Scientist: The target is a bacterial mRNA interferase: MTKHSIIIPKRGEIWWINFDPSIGGEIKKTRPAVIVSNNVANKALNRIQVIPLTSVVKNVYPAECLIIIQNKHSKAMADQLTTISKLRLSTRIGTVTAHEMDEIGRIIRLQLGM

The starting nanobody, with residues numbered sequentially along the chain: QVQLQESGGGLVQAGGSLRLSCAASGSGFRILGTGWYRQAPGKQRELLASIADNGDIFYADSVKDRFTISRDNAKNTVYLQINSLKPEDTAVYYCNSPVRLADGDALLYWGQGTQVTVSS

In silico complex, binder last:
Amino acid sequence: MTKHSIIIPKRGEIWWINFDPSIGGEIKKTRPAVIVSNNVANKALNRIQVIPLTSVVKNVYPAECLIIIQNKHSKAMADQLTTISKLRLSTRIGTVTAHEMDEIGRIIRLQLGM
Amino acid sequence: QVQLQESGGGLVQAGGSLRLSCAASGSGFRILGTGWYRQAPGKQRELLASIADNGDIFYADSVKDRFTISRDNAKNTVYLQINSLKPEDTAVYYCNSPVRLADGDALLYWGQGTQVTVSS
Repeated sequence: MTKHSIIIPKRGEIWWINFDPSIGGEIKKTRPAVIVSNNVANKALNRIQVIPLTSVVKNVYPAECLIIIQNKHSKAMADQLTTISKLRLSTRIGTVTAHEMDEIGRIIRLQLGM
Repeated sequence: QVQLQESGGGLVQAGGSLRLSCAASGSGFRILGTGWYRQAPGKQRELLASIADNGDIFYADSVKDRFTISRDNAKNTVYLQINSLKPEDTAVYYCNSPVRLADGDALLYWGQGTQVTVSS
């Protein structure tokens, strides 16, 4: 039996994640992302759900919000919500604040029509 | 152009220690963090530890008490001290780094790996 969950990333943590290869309008390259899947799933599964961040913050659409990482604004993009393998995780950066996680929850519900 | 090179692997008896190094070379880049991984034959690569440019440090639970990650910014080198080694630690050890390039994009670079073999 193959063990997975060698690491257990937590909801709200920010990680550098390699999104390549990707196709079309999918997020590309290596970017920070916020883990948004629940911690029971994060422990049990080899895959997690994340919201990628971009340093391009000029326009903030309704399903986007700003967070601060490393003392700089970054934009969370709920339209790029995706499932990734834990194998794509590189380096942990930190954790969003409770307020930031609430805002990320709001943009996810908006993007998904909930 | 960025290159990562691991060093410090080798053959060691159980209970021994090694210090692995991940040195970055090249120009026109900024290292955003470094992660250490290992891959044993027939197994998936696993993340062991990481250190971000802001100093945040992560350890996998399986190695938390035996491994220590550290960074020397002057040398562009990240170290992984691996203590109390067991035969189960035998693997190729890799580092990777997300790196910001002059154009503002970040890409993930991998080293070539260094073999650690722990004899009983």

Colleague: Every structure and binding change here is predicted by a computational model rather than measured.

Scientist: Suppose I claim that the nanobody with Leu108Ile binds about as well as the starting design, our baseline. True or false?

Colleague: False; it is predicted to bind worse, so Leu108 stays. In CDR3, leucine rests against target Asn18 and hydrogen-bonds through its backbone to target Thr30. Isoleucine touches both, plus target Ile17 and Ser90, but loses that hydrogen bond. The pose shifts, and binder Ser50 and Asp53 lose their hydrogen bonds too. Branching next to the backbone may seat the loop differently, at a cost the extra contacts don't repay.

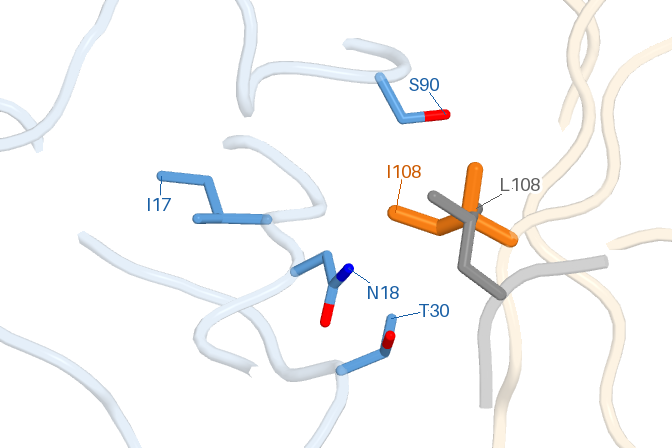
Leu108Ile, with the old side chain in gray, the new one in orange, and target Ile17, Asn18, Thr30 and Ser90 in blue. Dashes in these pictures mark polar contacts in a single prediction; the text follows the consensus of the predictions, so the two can differ.

Scientist: Does Leu107Arg give better affinity than the baseline?

Colleague: Yes, predicted affinity is better, and this becomes the baseline. The CDR3 leucine only grazes target Lys29 and Thr30, and arginine grazes just Thr30. Elsewhere, binder Arg30 is no longer close to the like charge of target Lys72, while binder Ala106 loses a backbone hydrogen bond to target Thr30. Less repulsion might help, but the contacts don't clearly explain the gain.

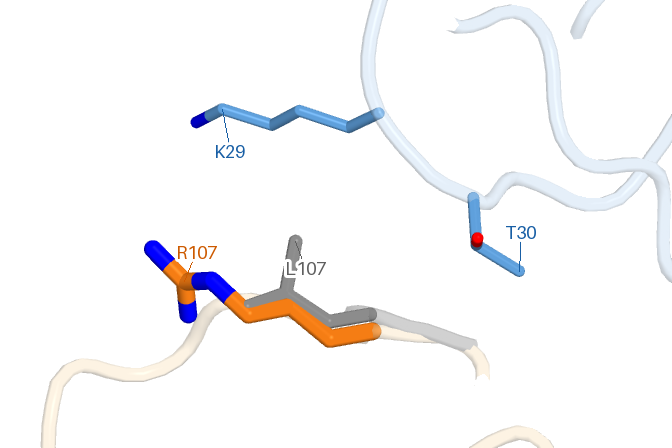
Leu107Arg beside target Lys29 and Thr30.

Scientist: Should Pro98Asp be avoided?

Colleague: Yes, predicted binding drops sharply. Pro98, in CDR3, lies against target Trp16, and with aspartate the model finds no reliable binding arrangement. A charged carboxylate is probably a poor partner for that aromatic surface, since it would give up water with little in return.

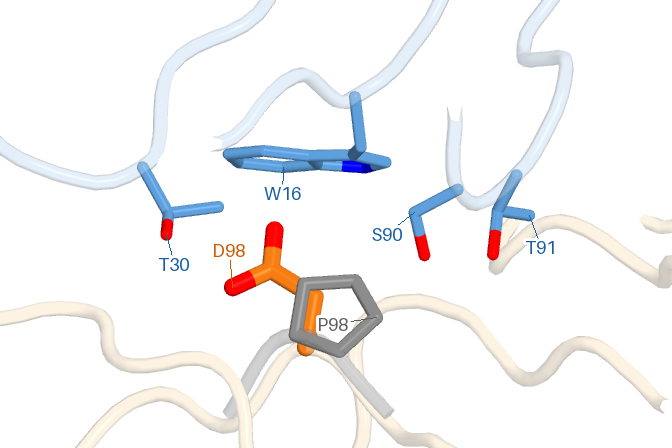
Pro98Asp overlaid on the baseline pose, near target Trp16, Thr30, Ser90 and Thr91.

Scientist: Which direction does binding move with Asp105Leu?

Colleague: Steeply downward, in the prediction. This CDR3 aspartate rests against target Lys29 and forms a salt bridge with it. The leucine variant cannot be placed on the target with confidence. Leucine removes the charge and also puts a greasy group in a polar setting, and this step alone can't tell us which matters.

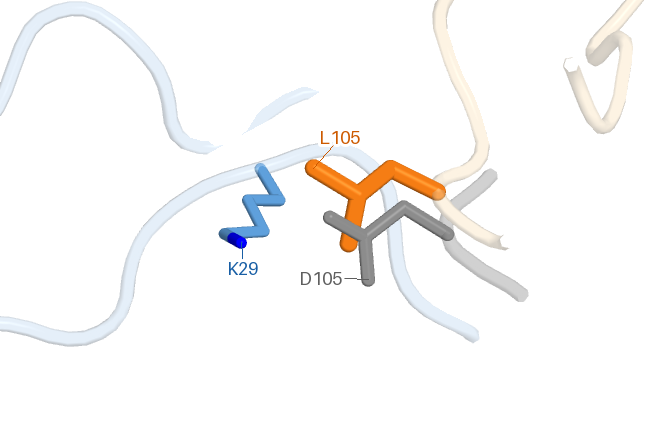
Asp105Leu beside target Lys29.

Scientist: How does the variant with Leu32Phe and Ser50Met fare against the baseline?

Colleague: It is predicted to fare far worse. Leu32 in CDR1 contacts target Trp16, while Ser50 in CDR2 sits against target Thr91 and hydrogen-bonds to the backbone of target Arg92. No dependable pose emerges for the variant. Both replacements are larger, and methionine lacks serine's hydroxyl, so crowding or a lost bond is plausible, though neither substitution can be singled out.

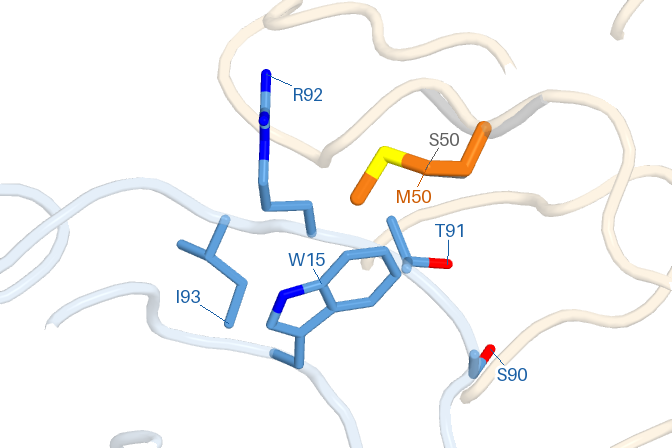
Ser50Met overlaid on the baseline pose, near target Trp15, Ser90, Thr91, Arg92 and Ile93.

Scientist: With Gly35His and Ala52Gln together, the nanobody binds about as well as the baseline. True or false?

Colleague: False; it is expected to bind far worse. Gly35 in CDR1 brushes target Thr91, and Ala52 in CDR2 brushes target Thr91, Arg92 and Ile93. With both enlarged, the binding mode becomes uncertain. A small residue with little contact may be leaving room for the target to approach, although this pair doesn't show which position needs that room.

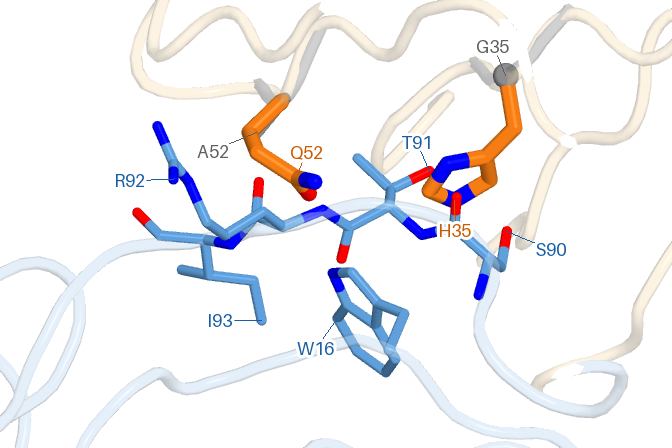
Gly35His and Ala52Gln overlaid on the baseline pose, near target Trp16, Ser90, Thr91, Arg92 and Ile93.

Scientist: Would Phe58Ile improve affinity over the baseline?

Colleague: No, computed affinity is poorer. Both side chains at this CDR2 position touch target Ile7, Trp15 and Arg92. Binder Ala60 gains contact with target Ser5 and Ile7, while binder Asn54 loses touch with target Gln70. I infer that a broad, flat ring covers this patch better than isoleucine does, since aromatic rings pair well with both tryptophan and arginine.

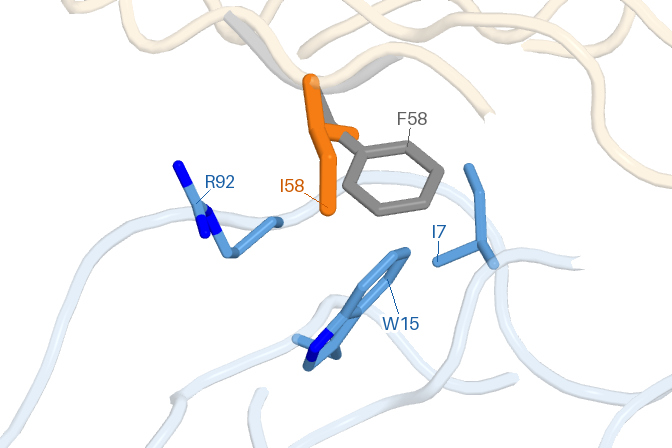
Phe58Ile against target Ile7, Trp15 and Arg92.

Scientist: Should we steer clear of Asp56Leu combined with Arg107Lys?

Colleague: Yes, modelled binding falls a long way. In CDR2, Asp56 forms a salt bridge with target Arg92 and touches target Ile93; leucine keeps only the Ile93 contact. Binder Ile57 also loses its backbone hydrogen bond to Arg92, though binder Ala52 leans more firmly on Ile93. Lys107 skims target Thr30 just as arginine does. The loosened hold on Arg92 is the likelier cause, but the substitutions aren't tested separately.

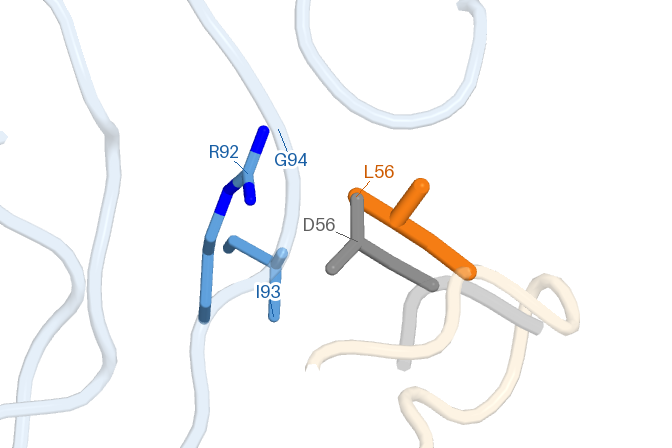
Asp56Leu beside target Arg92, Ile93 and Gly94.

Scientist: Which way does binding go with Asn54Thr?

Colleague: Upward, as predicted, making this the new baseline, with Arg107 retained. Like asparagine, threonine at this CDR2 position touches target Gln70 and hydrogen-bonds to the backbone of target Ile93. The unchanged contacts don't explain the improvement. Perhaps the shorter, less flexible side chain makes the same bond at a lower cost.

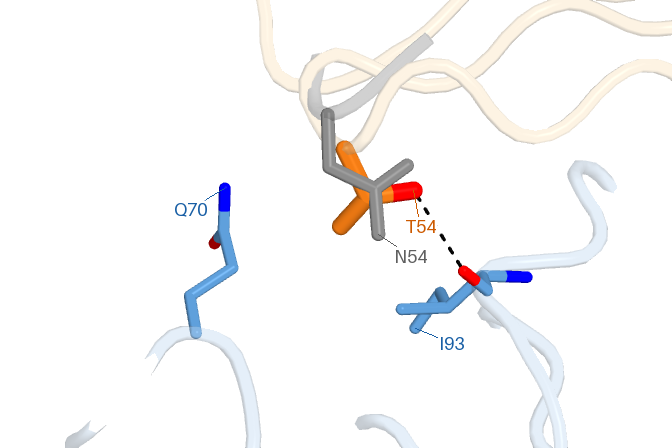
Asn54Thr beside target Gln70 and Ile93.

Scientist: How does Ala52Gly with Asp53Phe compare with the baseline?

Colleague: Much worse, by prediction. Ala52 lightly touches target Thr91, Arg92 and Ile93, whereas glycine reaches only Arg92. Phe53 presses against target Gln70, which aspartate only brushes in this baseline. But binder Thr54 loses its hydrogen bond to the Ile93 backbone, and binder Asp56 no longer packs against Arg92. Either glycine's flexibility or phenylalanine's bulk could be unsettling CDR2.

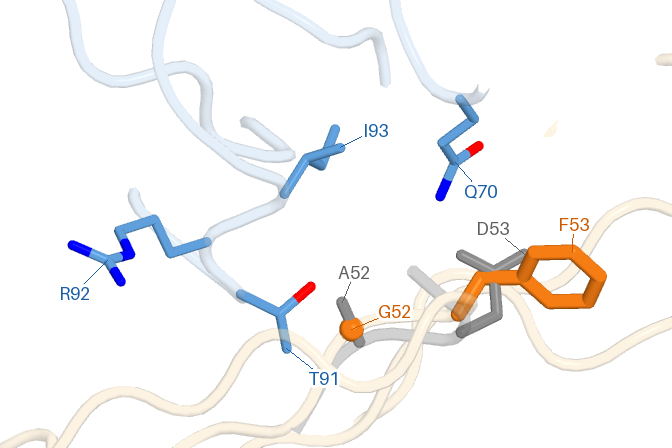
Ala52Gly and Asp53Phe near target Gln70, Thr91, Arg92 and Ile93.

Scientist: The Asp105Gln variant and the baseline bind about equally. True or false?

Colleague: True, they are predicted to be about equal, and the baseline keeps Asp105. Glutamine gives up the salt bridge to target Lys29 and makes no lasting contact of its own. So that bridge looks dispensable, and the earlier loss with leucine more likely reflects a hydrophobic side chain where a polar one is preferred.

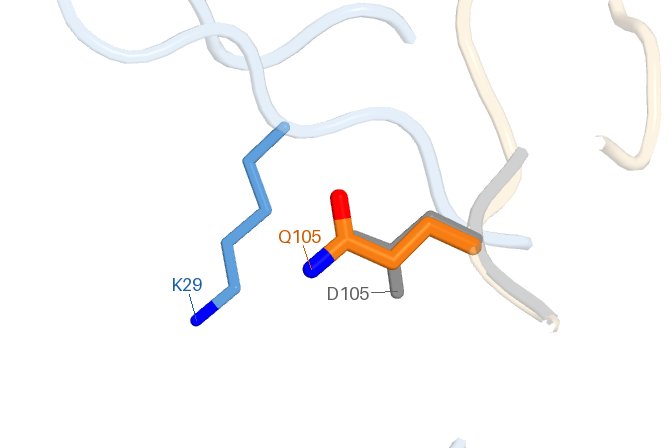
Asp105Gln beside target Lys29.

Scientist: Does Ala52Gln on its own give better affinity than the baseline?

Colleague: No, predicted affinity is far poorer. In place of alanine's light touches, glutamine hydrogen-bonds to target Trp16, Thr91 and the Arg92 backbone, and lies against target Ile93. Binder Ala106 also regains its backbone bond to target Thr30. Yet binder Ser50 and Thr54 lose their bonds to the target backbone, and binder Asp56 loses its packing against Arg92. Glutamine seems to make room for itself at its neighbours' expense.

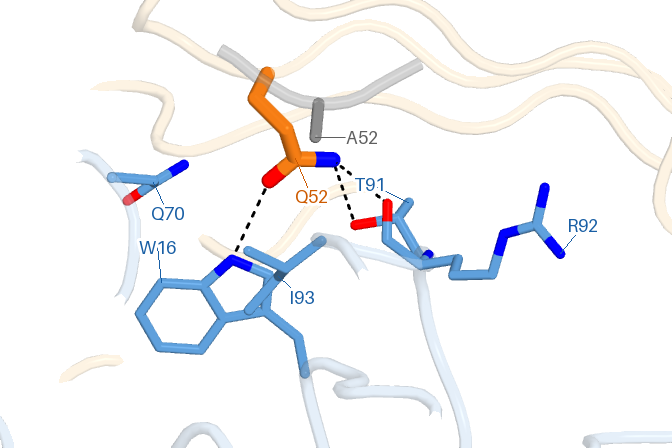
Ala52Gln among target Trp16, Gln70, Thr91, Arg92 and Ile93.

Scientist: Is Asn96Ser something to avoid?

Colleague: Not necessarily; it is neutral in the model, and the baseline stands. Asn96 in CDR3 hydrogen-bonds to target Ser90, while the shorter serine holds no consistent contact. Binder Tyr37 loses its bond to the backbone of target Leu89, but binder Asp56 gains contact with target Gly94, and binder Ala106 bonds to the backbone of target Thr30. Either these changes offset one another or the lost bonds contribute little.

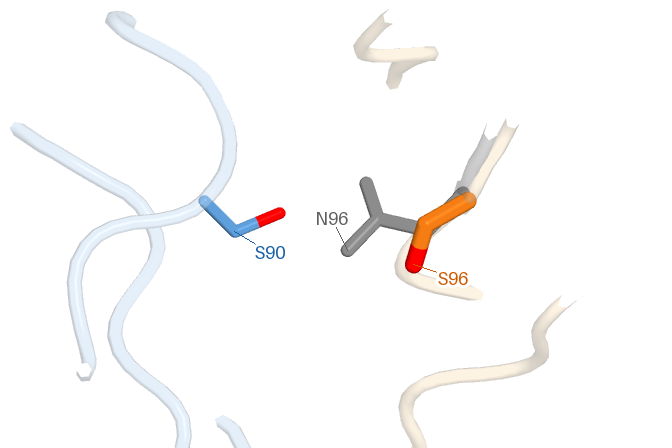
Asn96Ser beside target Ser90.

Scientist: In which direction does Leu32Ile move binding?

Colleague: Downward, according to the prediction. Both residues sit against target Trp16, so the contacts offer no clear reason. They are the same size but branch at different points, and leucine's shape may simply fit the tryptophan ring better.

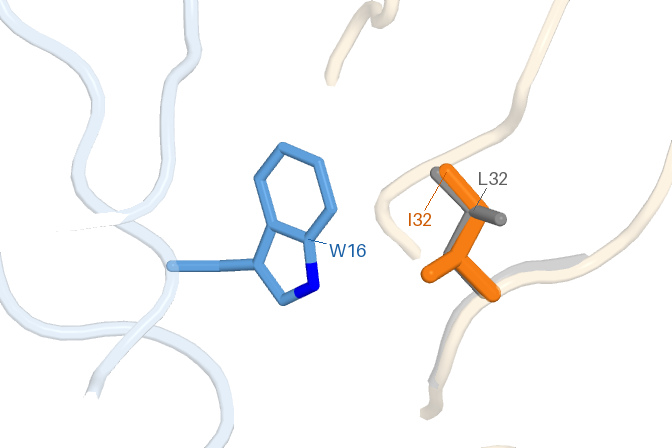
Leu32Ile against target Trp16.

Scientist: How does the nanobody fare with Gly33Leu and Asp105Gln together?

Colleague: Far worse than the baseline, the model predicts. Gly33 in CDR1 just brushes target Thr91, and Asp105 pairs with target Lys29; the variant has no trustworthy pose. Because Asp105Gln alone is neutral, suspicion falls on Gly33Leu. There may be no room for a side chain, or the loop may need a backbone shape that glycine adopts more easily.

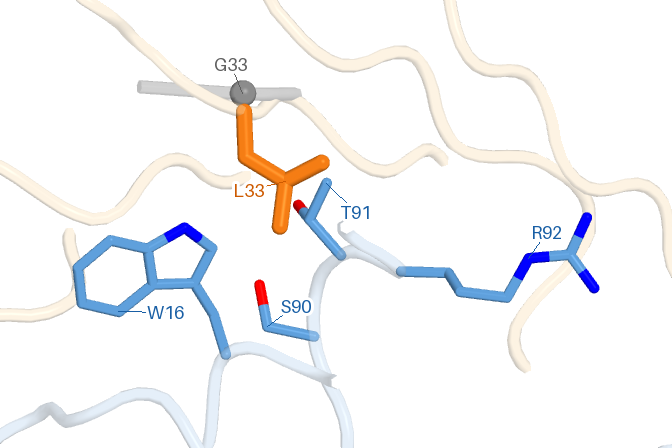
Gly33Leu overlaid on the baseline pose, near target Trp16, Ser90, Thr91 and Arg92.

Scientist: Ala52Leu leaves binding about where the baseline has it. True or false?

Colleague: False; predicted binding is far weaker. Alanine sits lightly against target Thr91, Arg92 and Ile93, and with leucine the model cannot settle on a convincing complex. Polar glutamine and nonpolar leucine both fare badly here, which suggests that the problem is size.

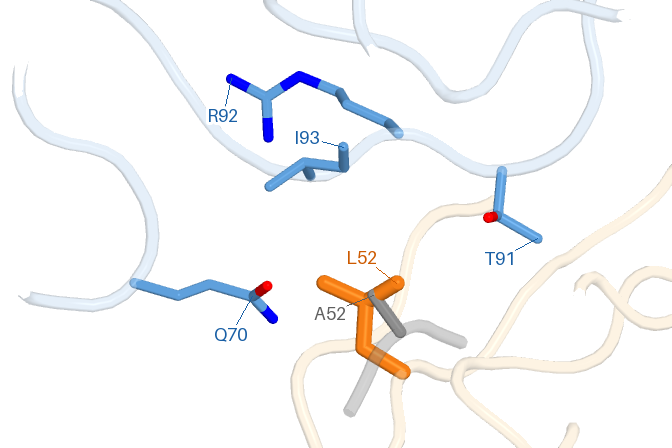
Ala52Leu overlaid on the baseline pose, near target Gln70, Thr91, Arg92 and Ile93.

Scientist: Do Ser50Thr and Pro98Val together give better affinity than the baseline?

Colleague: Yes, computed affinity improves, and both are carried forward. Thr50 keeps serine's contact with target Thr91 and its hydrogen bond to the backbone of target Arg92. Val98 rests on target Trp16, as proline does, and also reaches target Thr30. Binder Tyr37 and Asn96 lose their hydrogen bonds to target Leu89 and Ser90, respectively. Snugger nonpolar packing may outweigh those losses, but the credit can't be divided between the substitutions.

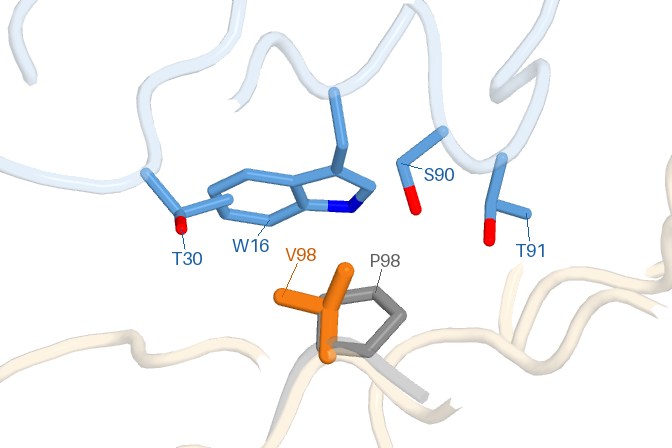
Pro98Val near target Trp16, Thr30, Ser90 and Thr91.

Scientist: Which design is best overall?

Colleague: The one carrying Ser50Thr, Asn54Thr, Pro98Val and Leu107Arg. It is predicted to bind far better than the starting nanobody, with a confidently modelled interface.

Its sequence is: QVQLQESGGGLVQAGGSLRLSCAASGSGFRILGTGWYRQAPGKQRELLATIADTGDIFYADSVKDRFTISRDNAKNTVYLQINSLKPEDTAVYYCNSVVRLADGDARLYWGQGTQVTVSS

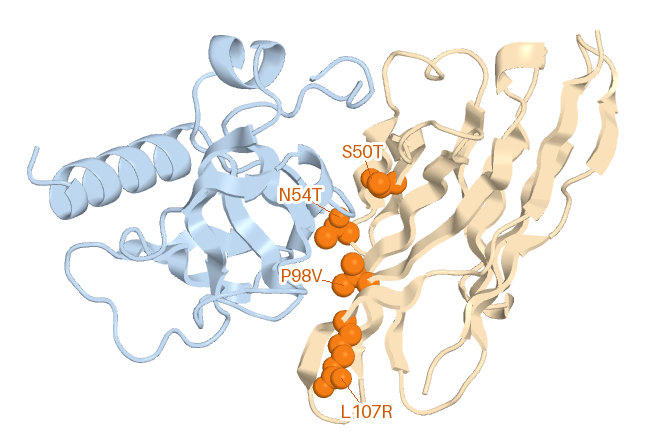
The whole final complex, with the target in pale blue, the binder in pale orange, and side chains that differ from the start as orange spheres.

Scientist: What does this target want from a binder?

Colleague: The predictions favor well-fitted nonpolar cover for its tryptophans. Binder Phe58 and framework Leu47 lie over target Ile7 and Trp15, while binder Leu32, Val98 and Ala106 meet target Trp16. Binder Leu108 contacts target Asn18.

They also favor a close CDR2 fit along target Thr91 to Gly94. That means small hydroxyl-bearing residues at binder positions 50 and 54 to bond with the target backbone, a backbone bond from binder Ile57 to target Arg92, and probably an acidic residue at binder position 56 to pair with that arginine. Binder position 105 appears to need polarity more than charge, and arginine is preferred to leucine at 107, for unclear reasons.

On the binder, the predictions argue against bulk at position 52 and probably 33, aspartate at 98, leucine at 105, and isoleucine at 32, 58 or 108. Above all, they discourage adding contacts that disrupt CDR2's hydrogen bonds to the target backbone.